# Refining a nanobody against an Imm27 family immunity protein

The target was a bacterial immunity protein of the Imm27 family, and the binder was a nanobody.

Target sequence: MNIQPDEASIVGTWILQEGKIVSDTACKRIESLVQSELVFVARGKSGWEVLYVDVNDGRYWEQTFPHSEMHGGGPPMLQVIELKDAAHKYELPDR

Starting nanobody: QVQLQESGGGLVQAGGSLRLSCAASGNTSDIIFMGWYRQAPGKEREFVAAITIFGNTKYADSVKGRFTISRDNAKNTVYLQMNSLKPEDTAVYYCASGLGDYWGQGTQVTVSS

The two are predicted to dock like this:
């Protein structure tokens, strides 16, 4: 499902289903978006954070792992970030 | 403020090729990506292709394998090589950059059967 203009964050969660930890619908949606809809721009210094751009509306999104202390890095989060903040965080040229 | 100038459109027979250019000038320091969008009569404007300053690209499914976007960093210019053109590719092609609302005047591409 394409990103809606008023969306600013997508928060993944791991859930317990039939004795297994599985990704919820939001996790799967984040994975699909970063693979097919968003365009990779840069990776953060730690390697856990990734900057993408939505070429349809020019908004920047970052994928982060808010619970990265968990084994496997925890579920992902995808959140809009302003260009000026992204430029500092990801050390973009021409900023 | 950024100025975008499209060029390279024209009339071509189906199966032919055209190369579009988009030159960016002005305050280009905030440009992270540039892209091509097109609008046919009676249709909404649609995404065609984009390229980031690091060379990562995206293409609409309808043009994959036929169109190639490229960037000349030294000239702040992006190119769209359009091969195997079809009548369905007929549209006004617009260049856009970053978050701005700026769209050039567009360049007409007409593909005849």
């Amino acid at each position: 499902m394409n990103i809606q203009p008023d969306e600013a964050s997508i928060v993944g969660t791991w859930i317990l289903q039939e004795g297994k930890i599985v990704s919820d619908t939001a996790c799967k949606r984040i994975e699909s978006l970063v693979q097919s809809e968003l365009v990779f721009v840069a990776r953060g210094k730690s390697g856990w954070e990734v900057l993408y751009v939505d070429v349809n509306d020019g908004r920047y999104w970052e994928q982060t792992f808010p619970h990265s202390e968990m084994h496997g890095g925890g579920p992902p989060m995808l959140q809009v970030i302003e260009l000026k903040d992204a430029a500092h965080k990801y050390e973009l040229p021409d900023r | 403020q950024v100025q975008l100038q499209e060029s390279g459109g024209g009339l071509v027979q189906a199966g032919g090729s055209l190369r579009l250019s988009c030159a960016a000038s002005g305050n280009t320091s905030d440009i992270i990506f540039m892209g091509w969008y097109r609008q046919a009569p009676g249709k909404e404007r649609e995404f065609v292709a984009a390229i980031t300053i690091f060379g990562n690209t995206k293409y609409a499914d309808s043009v994959k394998g036929r169109f190639t976007i490229s960037r000349d960093n030294a000239k702040n210019t992006v190119y769209l090589q359009m091969n195997s053109l079809k009548p369905e590719d007929t549209a006004v092609y617009y260049c856009a950059s970053g978050l701005g609302d700026y769209w050039g005047q567009g360049t007409q591409v007409t593909v005849s059967s």

The target's site centred on strands bearing Val39, Phe40, Val41, Val53 and Tyr60, bordered by a loop containing Val55 and a tail running from Leu92 to Arg95. The nanobody met it with Ile32 and Phe33 from its first binding loop (CDR1), Ile53, Phe54 and Lys58 from CDR2, and framework residues Tyr37 and Phe47, among others. Numbering runs sequentially along each chain, not by an antibody scheme.

All structures were predicted, and every effect came from comparing modelled interfaces, not from measurement.

## 1. Isoleucine 53 to tryptophan, asparagine 56 to isoleucine

These two CDR2 swaps were predicted to weaken binding greatly. Ile53 had rested on target Pro93, while the binder's Asn56 grazed target residues Val39 to Val41. The new design could not be placed reliably, leaving the cause unclear, and the starting nanobody remained the current lead.

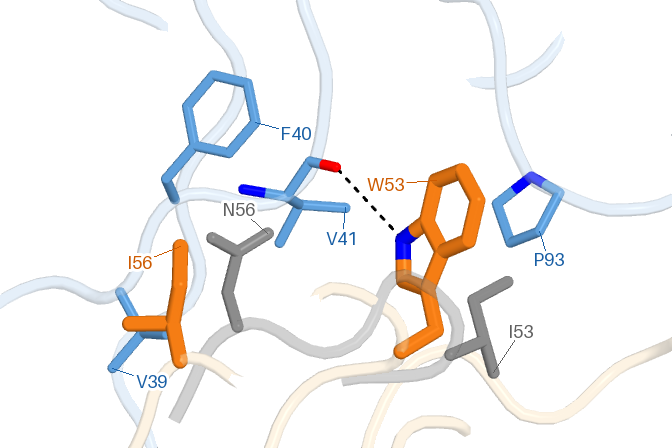
Isoleucine 53 to tryptophan and asparagine 56 to isoleucine, with old side chains gray, new ones orange, and target Val39, Phe40, Val41 and Pro93 blue. These views use one predicted model apiece and draw its polar contacts as dashes; a bond that most other predictions lack is treated as absent in the text.

## 2. Phenylalanine 33 to tryptophan, threonine 52 to asparagine

This design was far less likely to bind, by the model. Phe33 in CDR1 had covered target Val53, Val55 and Gly58, and Thr52 in CDR2 had skimmed target Val39 and Phe40. No dependable complex emerged, so neither swap could be singled out.

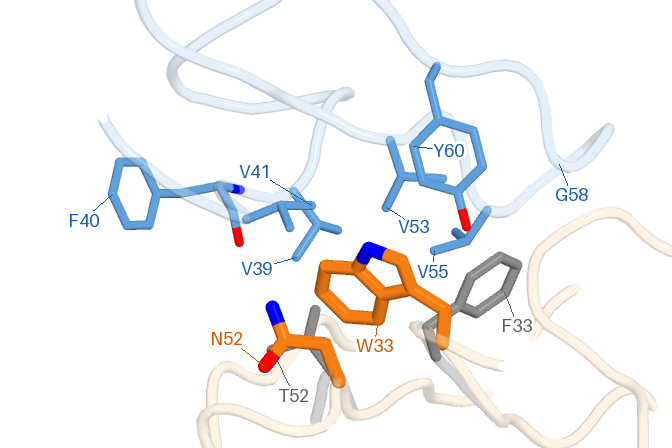
Phenylalanine 33 to tryptophan and threonine 52 to asparagine, overlaid on the earlier pose near target Val39, Phe40, Val53 and Val55.

## 3. Serine 29 to asparagine

This CDR1 swap was predicted to be harmless but brought no gain, and was not kept. Ser29 had touched target Asp94, whereas asparagine lay against target Arg95 and hydrogen-bonded to its backbone. At a chain's end, such a bond may merely replace one with water.

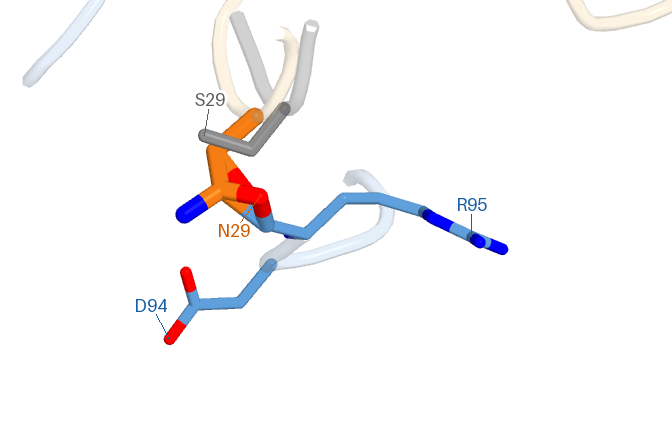
Serine 29 to asparagine, beside target Asp94 and Arg95.

## 4. Threonine 52 to tryptophan

With tryptophan here, the nanobody was expected to be a much weaker binder. Threonine had only brushed target Val39 and Phe40, and the variant found no convincing position on the target. Any gap beneath CDR2 was probably too small for a double ring.

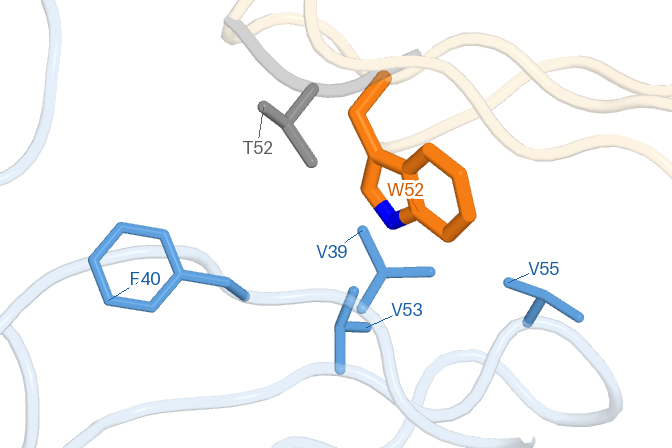
Threonine 52 to tryptophan, near target Val39, Phe40, Val53 and Val55.

## 5. Isoleucine 32 to proline, leucine 99 to phenylalanine

Together these swaps were predicted to be harmful. Ile32 in CDR1 had nestled among target Val41, Tyr60, Leu83 and Leu92, while Leu99 in CDR3 had no consistent partner. The variant's placement was uncertain. Proline may have sacrificed hydrophobic contact or bent the loop, but it was not tested alone.

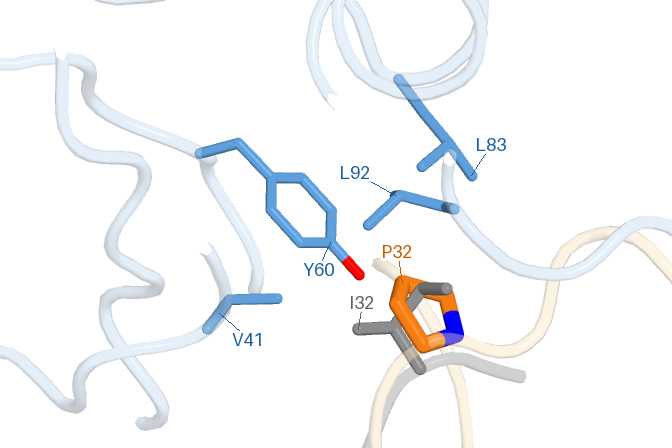
Isoleucine 32 to proline, among target Val41, Tyr60, Leu83 and Leu92.

## 6. Isoleucine 53 to alanine

Trimming this CDR2 side chain was predicted to weaken binding. Both residues touched target Pro93, but alanine's lone methyl group presumably covered less of the proline ring.

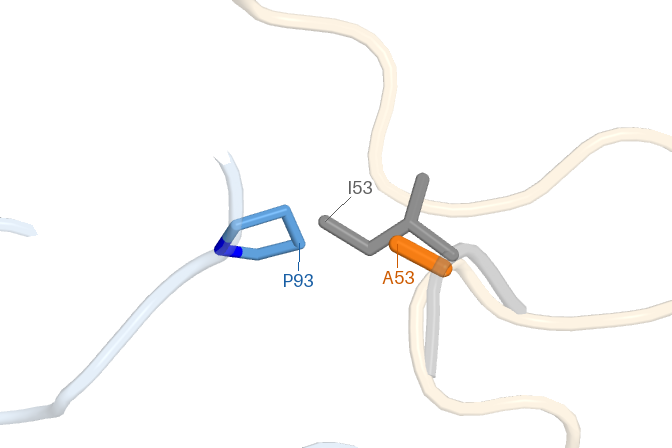
Isoleucine 53 to alanine, against target Pro93.

## 7. Threonine 52 to isoleucine, leucine 99 to glutamate

This design was predicted to bind more tightly and became the current lead, carrying both swaps forward. Where threonine had scarcely reached the target, Ile52 pressed against its Val39 and Val41. Glu99 met target Gly58, giving that CDR3 position a partner. A medium-sized hydrophobic side chain plausibly suited the two valines, though the credit could not be divided between the swaps.

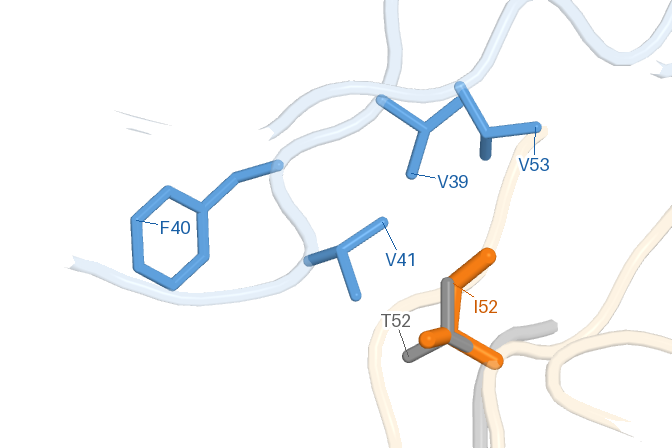
Threonine 52 to isoleucine, near target Val39, Phe40, Val41 and Val53.

## 8. Isoleucine 53 to leucine

Exchanging these isomers was predicted to be very harmful. Leucine kept the contact with target Pro93 and added one with Arg95, but the neighbouring binder residue Phe54 lost target Leu92. The different branching may have disturbed how CDR2 sat against the target's tail.

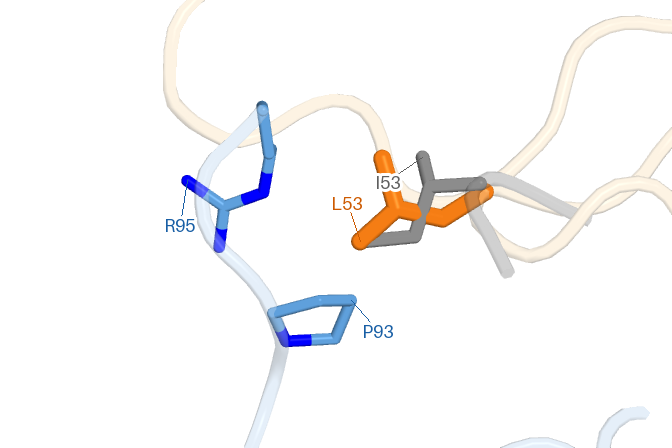
Isoleucine 53 to leucine, beside target Pro93 and Arg95.

## 9. Asparagine 56 to serine, glycine 100 to leucine

The pair was predicted to strengthen binding, and both swaps entered the current lead. In the preceding lead, binder Asn56 had hydrogen-bonded to the backbone of target Phe40, and serine preserved that bond. In CDR3, Gly100 had made no lasting contact, whereas leucine lay on target Asp57 and Gly58. That added surface may have helped, although neither swap was tried separately.

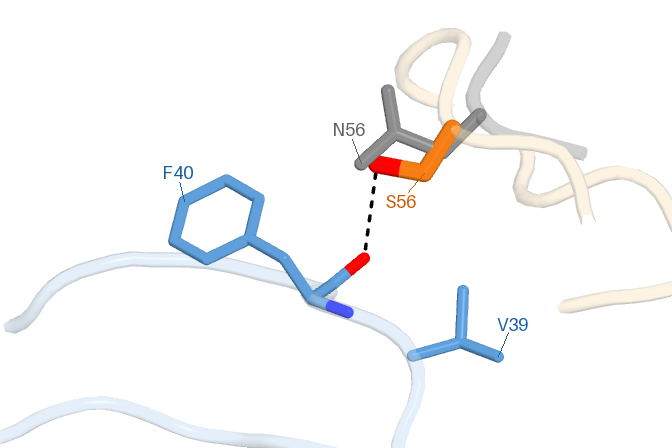
Asparagine 56 to serine, beside target Val39 and Phe40.

## 10. Serine 29 to asparagine, leucine 100 to tyrosine

A weaker binder was expected from this combination. Binder position 29 only grazed the target's tail with either residue. Tyr100 hydrogen-bonded to the backbone of target Val55, Asn56 and Asp57 but gave up leucine's contact with Gly58. Since Asn29 had looked harmless in the starting nanobody, tyrosine was the likelier cause, its new bonds perhaps failing to repay the cost of displacing water.

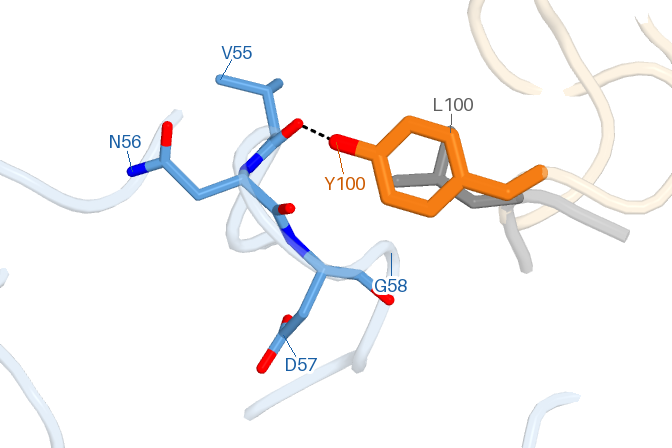
Leucine 100 to tyrosine, along target Val55, Asn56, Asp57 and Gly58.

## 11. Aspartate 30 to asparagine

Removing this CDR1 charge was predicted to leave binding about the same, and the current lead stood. Asp30 had leaned on target Arg95 and bonded to its backbone, while asparagine merely brushed target Asp94. Those contacts at the chain's tip apparently contributed little.

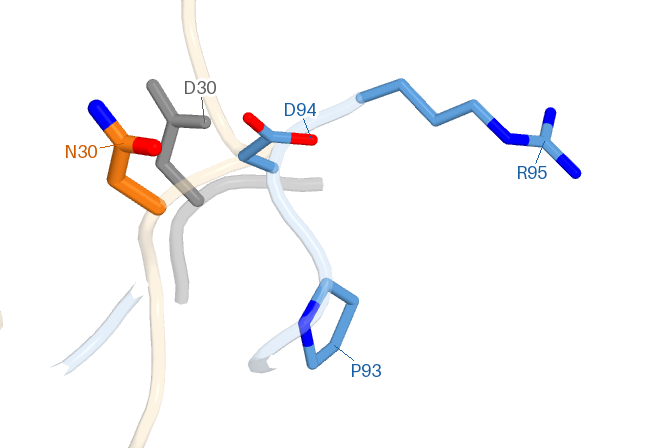
Aspartate 30 to asparagine, near target Pro93, Asp94 and Arg95.

## 12. Alanine 50 to methionine, glutamate 99 to phenylalanine

The resulting design was predicted to bind far more weakly. Met50 in CDR2 touched target Val55, as alanine had. Phe99 kept glutamate's contact with target Leu83, added Tyr60 and removed a negative charge near target Glu82. Elsewhere, binder Phe54 traded target Ala42 for Pro93, and binder Asp30 and Phe33 lost target Arg95 and Val55, respectively. Extra bulk at either position may have shifted the interface.

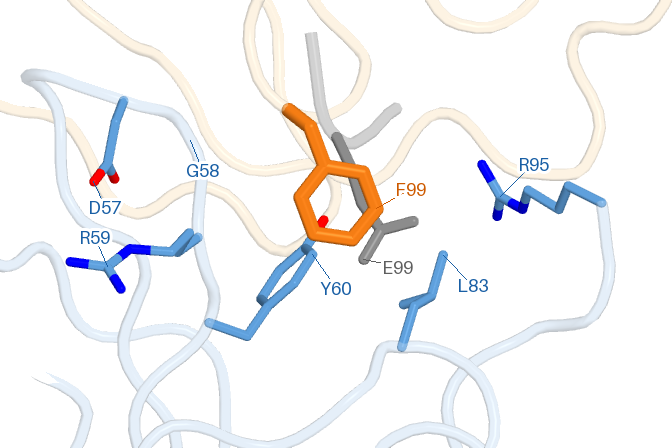
Glutamate 99 to phenylalanine, near target Gly58, Tyr60 and Leu83.

## 13. Isoleucine 52 to threonine, isoleucine 53 to asparagine

By the model, these CDR2 swaps made the nanobody less likely to bind. Thr52 held target Val39 and bonded to the Phe40 backbone but lost Val41, while Asn53 let go of target Pro93. Several other contacts rearranged. The polar replacements seemingly could not make up for the lost hydrophobic packing.

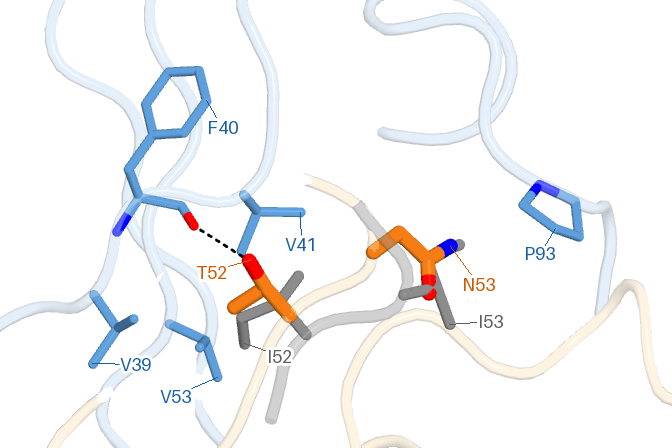
Isoleucine 52 to threonine and isoleucine 53 to asparagine, near target Val39, Phe40, Val41 and Pro93.

## 14. Serine 56 to arginine

Arginine at this CDR2 position was predicted to be harmful. It lay against target Phe40 without serine's backbone hydrogen bond. Binder Ile32 gained contacts, but binder Phe54 slipped from target Ala42 and Leu92 onto Pro93, suggesting that the long side chain displaced the loop.

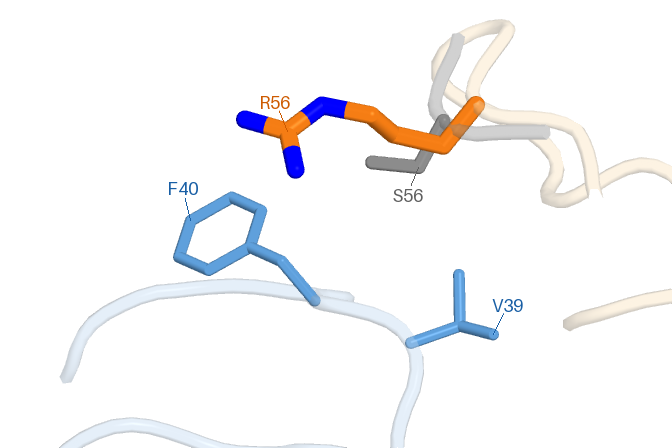
Serine 56 to arginine, beside target Val39 and Phe40.

## 15. Phenylalanine 33 to asparagine

This CDR1 swap was predicted to weaken binding sharply. Asparagine hydrogen-bonded to target Tyr60 but abandoned Val53 and Val55, and binder Phe54 lost target Val41. One polar bond was apparently a poor exchange for an aromatic ring over two valines.

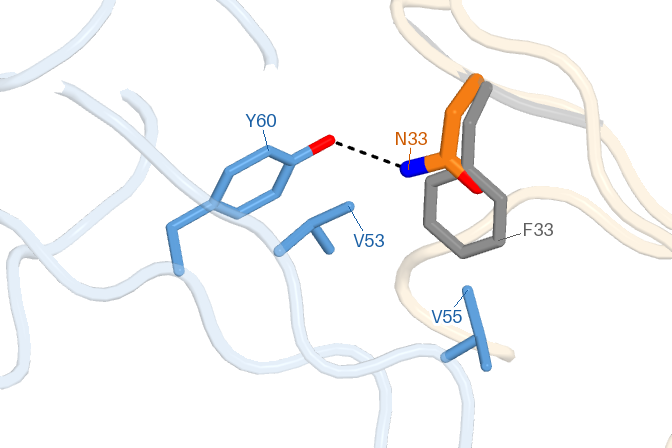
Phenylalanine 33 to asparagine, among target Val53, Val55 and Tyr60.

## 16. Phenylalanine 33 to tryptophan

This design was expected to be a stronger binder and became the current lead. Tryptophan kept target Val53 and Val55 covered and also hydrogen-bonded to Tyr60, probably benefiting from a ring that carries its own donor. Binder Glu99 gained contact with target Gly58 and a bond to Tyr60, while binder Ala50 lost target Val55. The setback in design 2 therefore likely reflected the accompanying Asn52 or the earlier background.

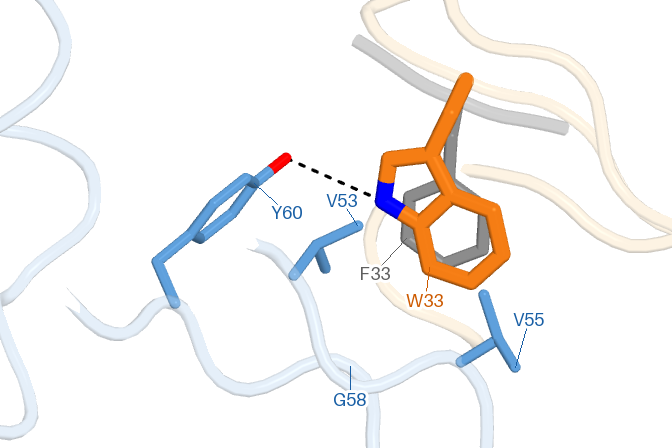
Phenylalanine 33 to tryptophan, among target Val53, Val55, Gly58 and Tyr60.

## What the target wants from a binder

Design 16 was the best overall, with a confidently modelled interface, and was predicted to bind far more tightly than the starting nanobody. Its new residues were Trp33, Ile52, Ser56, Glu99 and Leu100.

Final nanobody: QVQLQESGGGLVQAGGSLRLSCAASGNTSDIIWMGWYRQAPGKEREFVAAIIIFGSTKYADSVKGRFTISRDNAKNTVYLQMNSLKPEDTAVYYCASGELDYWGQGTQVTVSS

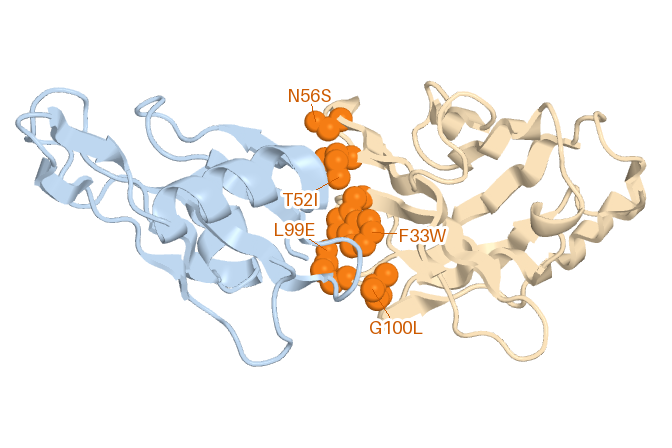
The final complex, with the target pale blue, the binder pale orange and the side chains that differ from the start as orange spheres.

The predictions favored well-fitted hydrophobic cover: tryptophan at binder position 33 over target Val53 and Val55, isoleucine at 52 against target Val39 and Val41, and isoleucine at 53 on target Pro93. Binder Ile32, Phe47 and Phe54 extended this patch, and binder Tyr37 and Lys58 bonded to the target's backbone, though none was tested individually. Around that core, the favored binder had a small hydrogen-bonding serine at 56, glutamate at 99 and leucine at 100, each introduced as part of a pair.

The predictions argued against very bulky residues at binder positions 52 and 56, any tested replacement of Ile53, and enlarging 50 and 99 together. Asparagine at 29 or 30 made little difference. Above all, they favored hydrogen bonds that supplemented hydrophobic packing over those that replaced it.